# Mutating a nanobody against a KilA-N domain-containing protein

Target, a KilA-N domain-containing protein from Alteromonadales: MTKEITLKINGTEKTFQSTKDGYFCLDEIWEDFDLKASQHPTEWLAETGNRPVESGDVFDLSEFDCGIWATKKLALMYAGWVDVEFFMTVIDAFEALAHGDTEKASQLAVNHT

Starting nanobody, numbered sequentially along the chain: QVQLVESGGGLVQPGGSLRLSCAASGFTFENYDMYWVRQPPGKGLEWVSGISSDGDPKIYADSVEGRFTIIRDNDKKMVYLQMTSLKTEDTAVYYCAKGPDRRNGNKLQYEGQGTQVTVSS

Modelled complex:
């Protein structure tokens, strides 16, 4: 089942489609936002010690010139690595969820009215 | 000492079907993504398909999407490639590969001799 991801990098918002199995091409993201060479997905993976590849969340096909493919979660992490304002948006969403979990009873009552 | 043994290749007509097998040993198979790559005559390696360690997420090269299916059996430590609607362009030696770990510089690991698939009329 294909998925969508909407990213905001350098003030520009763009939407990308996944494969049927939910993988996004990080090279496509890098190209479409016209990002710097230092922001290429291979540089991101090098800085992580390749943990996303070892965890199975990323297929690194760069040796075949087929790009680097990531789950939605890891595509969000890559975008956050590229753009600190997007990273803060992800962190803010996480904090809201954690805060909502602490206040779950109150929030569930509102949602069911 | 990773070992990968490919089999199931052969001669098939265009439009035909074939299933390749890869027997894996020497590593904790269920912890690694597995891949199929191929080498057409006179060309370098091409990636074909990948399957995550838990078997659900799969990825295919555009040229084989809809025609090939990657399958794994963690109990038997086997990877398969079910090929249908074969084309002459699919002629190649097919290899299975283990996903990377830190000791291999994050590259796919190939250990087998491959299995020849020939698609011709």
């Amino acid at each position: 089942m294909t998925k969508e991801i909407t990213l905001k990098i350098n003030g520009t918002e763009k939407t990308f489609q996944s494969t049927k199995d939910g993988y996004f091409c990080l090279d496509e993201i890098w190209e479409d936002f016209d990002l710097k060479a230092s922001q290429h997905p291979t540089e991101w993976l090098a800085e992580t010690g390749n943990r996303p590849v070892e965890s199975g969340d990323v297929f690194d096909l760069s040796e075949f010139d087929c790009g680097i493919w990531a789950t939605k979660k890891l595509a969000l992490m890559y975008a956050g690595w590229v753009d600190v304002e997007f990273f803060m948006t992800v962190i803010d969403a996480f904090e809201a969820l954690a805060h909502g979990d602490t206040e779950k009873a109150s929030q569930l009552a509102v949602n069911h009215t | 000492q990773v070992q990968l043994v490919e089999s199931g290749g052969g001669l098939v007509q265009p439009g035909g079907s074939l299933r390749l097998s890869c027997a894996a040993s020497g590593f904790t198979f269920e912890n690694y993504d597995m891949y199929w790559v191929r080498q057409p005559p006179g060309k370098g390696l091409e990636w074909v398909s990948g399957i995550s360690s838990d078997g659900d997420p799969k990825i295919y090269a555009d040229s084989v999407e809809g025609r090939f299916t990657i399958i794994r059996d963690n109990d038997k430590k086997m990877v398969y490639l079910q090929m249908t609607s074969l084309k002459t362009e699919d002629t190649a030696v097919y290899y299975c590969a283990k996903g990377p770990d830190r000791r291999n510089g994050n590259k796919l690991q190939y250990e087998g001799q491959g299995t020849q698939v020939t698609v011709s009329s």

Every structure and binding outcome described here is a computational prediction, not a measurement.

## Step 1: R102H

R102H leaves predicted binding about the same, and the starting nanobody remains the incumbent, the design on which the next mutation is made. Neither version can be placed reliably on the target, so no contacts are available to compare arginine with the shorter, mostly neutral histidine.

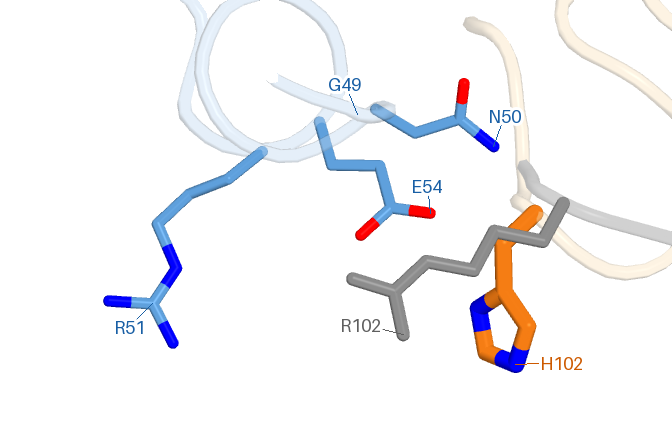
R102H, with the old side chain in gray, the new one in orange, and target residues G49, N50, R51 and E54 in blue. Only one of the repeated predictions is pictured each time, with dashes for its possible hydrogen bonds; the text follows the consensus of the predictions, so the two can differ.

## Step 2: G50K

G50K is predicted to diminish binding and is dropped. A long, charged lysine may be hard to fit where glycine had no side chain, but the binding geometry is uncertain both before and after, so this is conjecture.

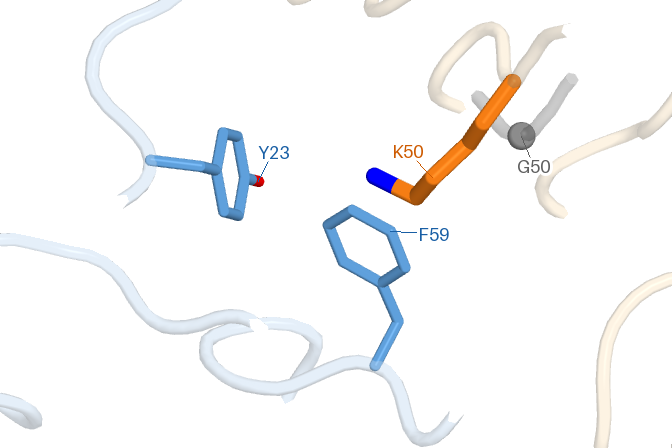
G50K with target residues Y23 and F59.

## Step 3: D33T+N106T

D33T+N106T brings a predicted gain, and the double mutant becomes the incumbent. The nanobody now takes a defined position on the target. Its T33 forms a backbone-to-backbone hydrogen bond with target E54 and rests against target F59, while its T106 lies against target D60.

Removing a negative charge near target E54 plausibly helps, and threonine's methyl group suits an aromatic neighbor. Because the mutations arrive together, however, neither can take the credit alone.

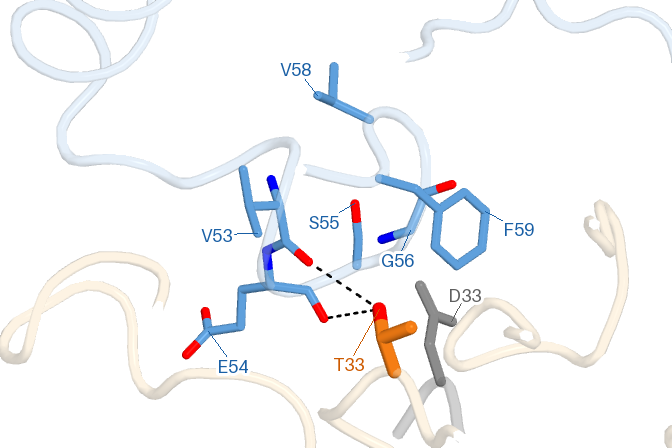
D33T with target residues V53, E54, S55, G56, V58 and F59.

## Step 4: Y32T+R102Q

With Y32T+R102Q, predicted binding hardly moves, and the incumbent stays. Binder Y32 leans on target E54, whereas the smaller threonine has no consistent partner. Binder Q102 trades arginine's salt bridge with E54 for a backbone hydrogen bond, and removes a positive charge from beside target R51. Binder S53 also loses a hydrogen bond to the backbone of target S55. Reduced repulsion may offset the lost contacts, though the pairing obscures each mutation's effect.

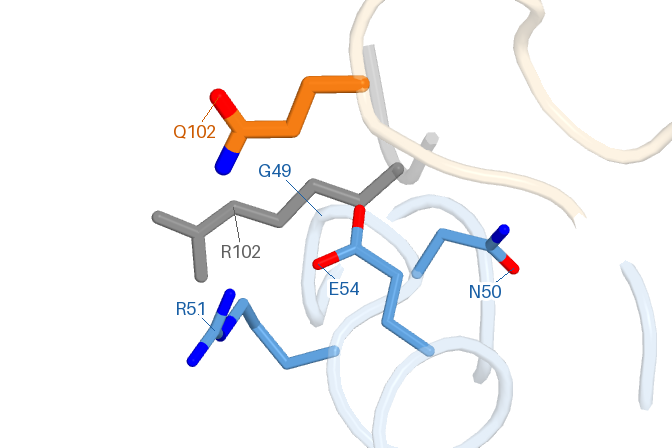
R102Q with target residues G49, N50, R51 and E54.

## Step 5: D101Y

Predicted binding is weaker with D101Y, which is not kept. Binder D101 sits near the similarly charged target E54, so a neutral replacement might seem attractive. Yet the tyrosine variant has no dependable placement, and the contacts do not explain why. The ring may be too bulky, or aspartate may help shape CDR3, the nanobody's third binding loop.

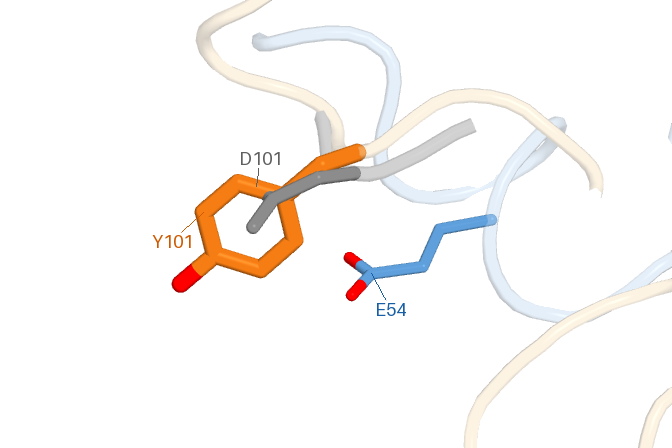
D101Y with target residue E54.

## Step 6: Y35V+I51Y

Y35V+I51Y causes a large predicted loss, and both mutations are discarded. In the incumbent, Y35 presses against target F59 and L61, while binder I51 only grazes F59. The mutant no longer settles into a clear complex. Valine probably cannot reach the hydrophobic surface that tyrosine covers, and a new ring at 51 could disturb the nanobody's own packing. Either or both may be responsible.

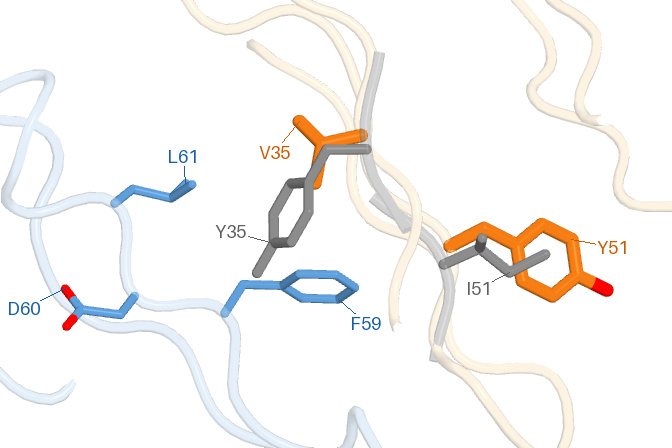
Y35V+I51Y with target residues F59, D60 and L61.

## Step 7: R102G

R102G is predicted to boost binding and joins the incumbent. Arginine offers a salt bridge and packing with target E54, but also brings its charge near target R51. Glycine instead makes backbone hydrogen bonds to target N50 and E54. The gain comes even though binder R103 now approaches R51.

Charge removal alone seems an incomplete explanation, since histidine and glutamine brought no gain, albeit in different sequence contexts. Glycine's small size and flexibility may let the loop backbone fit more closely against the target.

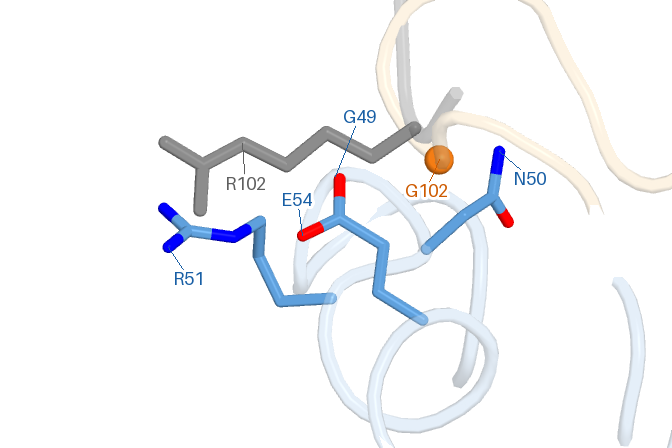
R102G with target residues G49, N50, R51 and E54.

## Step 8: P100V

Predicted binding is much weaker after P100V, so proline stays. Binder P100 sits against target V53, while valine, though also hydrophobic, keeps no lasting contact. Further along the loop, binder G102 and T106 both lose their interactions with target N50, and binder R103 moves away from target R51. These wider changes suggest that proline's rigid ring holds CDR3 in a shape that fits the target.

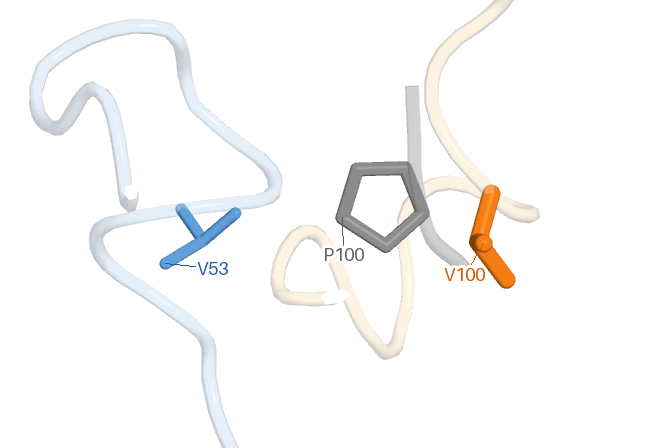
P100V with target residue V53.

## Step 9: T33I

T33I gives a predicted loss and is set aside. Isoleucine touches target E54, S55, G56 and F59, a broader surface than threonine covers. However, the backbone hydrogen bond to E54 disappears, as does the contact between binder T106 and target V53. The larger side chain probably shifts the backbones out of alignment, at a cost that extra packing does not repay.

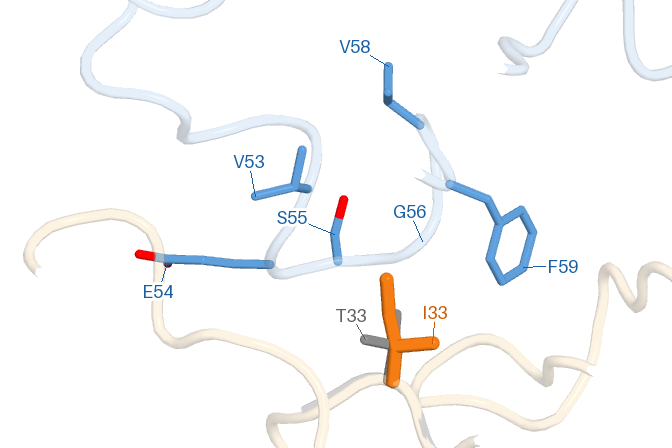
T33I with target residues V53, E54, S55, G56, V58 and F59.

## Step 10: T33N

T33N is predicted to diminish binding, and the incumbent keeps threonine. Asparagine meets target G56 and F59 and hydrogen-bonds to the backbone of target V58, but gives up the backbone bond with E54. Binder I59 also leaves target Y23, while binder E65 and D101 draw away from the like charges of target D21 and E54. A polar and a nonpolar replacement both lose the E54 bond, which suggests that fit matters here more than polarity.

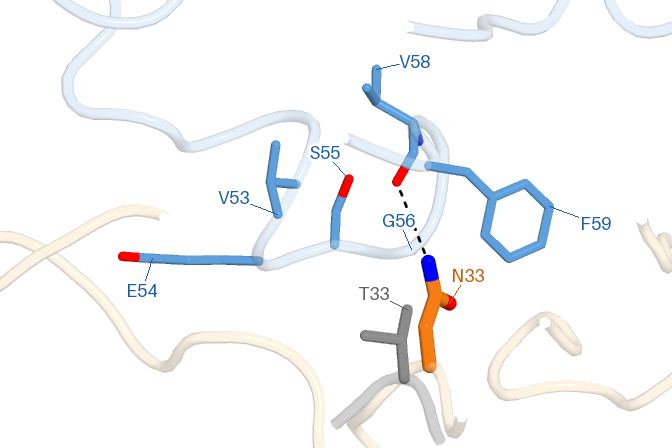
T33N with target residues V53, E54, S55, G56, V58 and F59.

## Step 11: Y110P

Y110P produces a large predicted loss and is rejected. Binder Y110 only brushes target E63 and F64, so losing that contact seems too little to account for the result. Elsewhere in CDR3, G102 loses its hydrogen bond to target N50, and binder D101 and R103 shift away from target E54 and R51. Proline restricts the backbone and lacks an amide hydrogen, so it may distort the loop from its base.

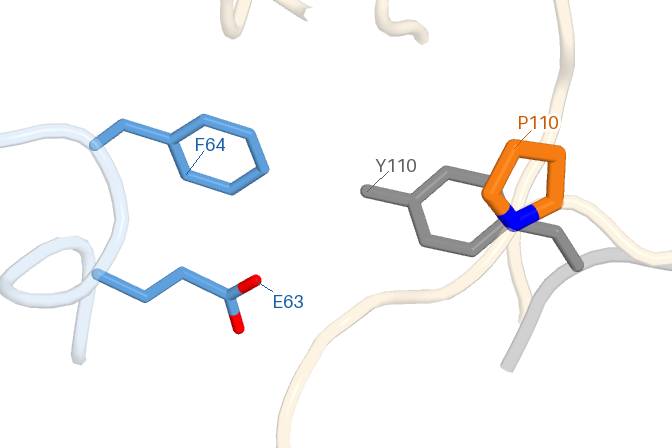
Y110P with target residues E63 and F64.

## Step 12: I59V+L108R

I59V+L108R makes predicted binding far weaker, and neither mutation is carried forward. Binder I59 nestles against target Y23, F59 and W69, while binder L108 covers target F64 and makes a backbone hydrogen bond to target E63. The mutant cannot be positioned with any certainty. Valine shortens one hydrophobic contact and arginine puts a charge into another, but their shares of the loss cannot be separated.

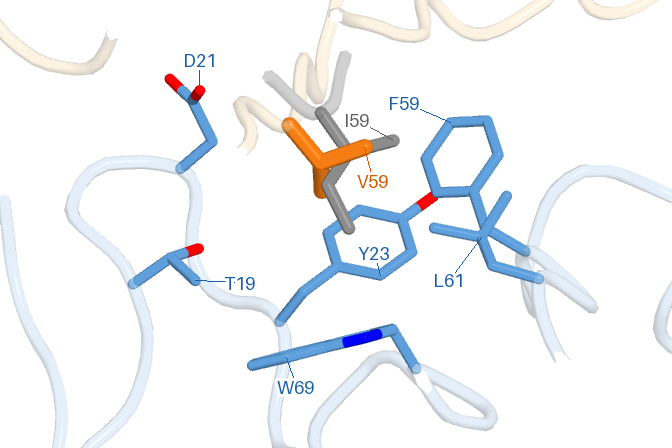
I59V with target residues T19, D21, Y23, F59, L61 and W69.

## Step 13: T33Y

T33Y is predicted to diminish binding sharply, leaving the incumbent unchanged. Threonine fits against target S55 and F59 while its backbone bonds to target E54; with tyrosine, no well-defined complex emerges. As the largest replacement tried here also fares worst, the likeliest reading is that the site has little spare room.

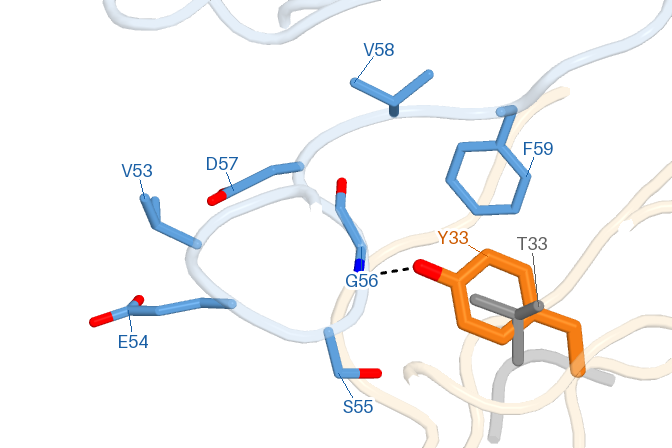
T33Y with target residues V53 through F59.

## Step 14: P57G

P57G yields a large predicted gain and enters the incumbent. Binder P57 lies against target Y23, whereas glycine only skims Y23 and F59. Binder I59 loses its contact with Y23 as well. With direct packing reduced, the contacts do not explain the gain. One possibility is that glycine lets the second binding loop, CDR2, relax into a conformation that proline forbids.

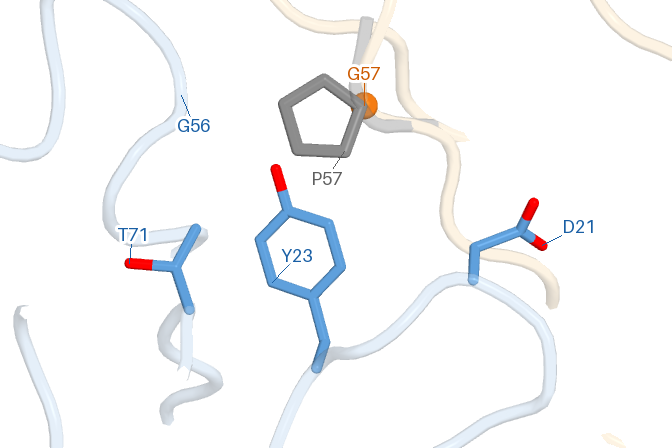
P57G with target residues D21, Y23, G56 and T71.

## Step 15: S52H

S52H leads to a large predicted loss, so serine is retained. Like serine, histidine touches target G56, and it adds hydrogen bonds to the backbone of target S55 and G56. Its neighbors pay for this: binder T33 loses its backbone bond to target E54 and its packing on S55, and binder S53 loses its backbone-to-backbone bond with S55. The larger ring appears to wedge the two main chains apart.

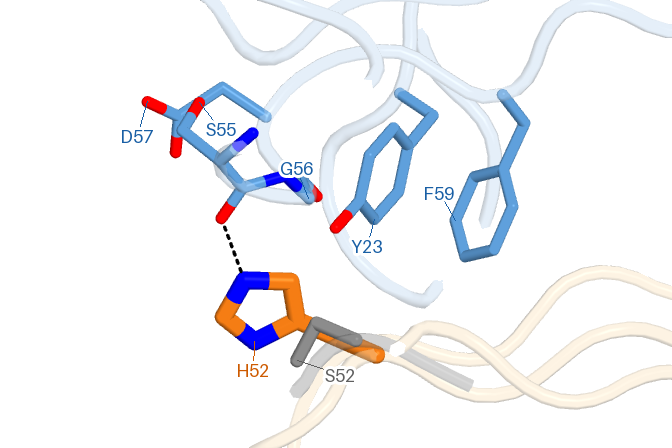
S52H with target residues Y23, S55, G56, D57 and F59.

## Step 16: K58S

K58S makes no appreciable difference to predicted binding and is not adopted. Binder K58 has only glancing contact with target D21 and Y23, while serine forms backbone and side-chain hydrogen bonds to D21. Such bonds may do little more than replace those to water, or may be offset by losing lysine's attraction to the acidic residue.

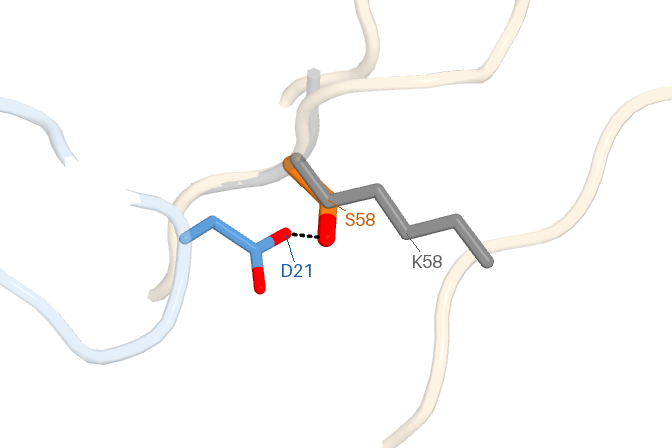
K58S with target residue D21.

## The final design: D33T+P57G+R102G+N106T

The best design is the incumbent from step 14. Its predicted binding is much stronger than that of the starting nanobody, and its modelled interface is well defined.

Final sequence: QVQLVESGGGLVQPGGSLRLSCAASGFTFENYTMYWVRQPPGKGLEWVSGISSDGDGKIYADSVEGRFTIIRDNDKKMVYLQMTSLKTEDTAVYYCAKGPDGRNGTKLQYEGQGTQVTVSS

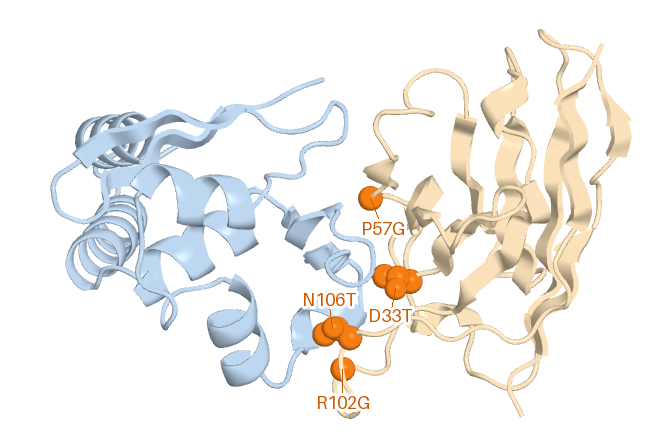
The whole final complex, with the target in pale blue, the binder in pale orange, and side chains that differ from the start as orange spheres.

## What this target wants from a binder

The predictions favor close backbone pairing with target E54 and S55, supplied by binder T33 and S53. Compact side chains appear to permit it: threonine fares best of those tried at 33, and serine does far better than histidine at 52.

They also favor aromatic and aliphatic side chains over the target's hydrophobic surface. Binder Y35 covers target F59 and L61, binder I59 meets target F59 and W69, and binder L108 rests on target F64, although these positions were changed only in double mutants. Binder V37 also meets F64, and binder W47 spans target L61, F64 and C66; neither was varied.

In the binder's loops, the predicted preference for rigidity or flexibility depends on position. Glycine is favored at 57 and 102, but proline at 100, against target V53. Binder T106, introduced together with T33, lies against target N50, V53 and D60 and hydrogen-bonds to D60.

The predictions disfavor added bulk at binder positions 33 and 52, lysine at 50, valine at 100, tyrosine at 101 and proline at 110. More generally, they argue against new side-chain contacts that come at the expense of the backbone pairing.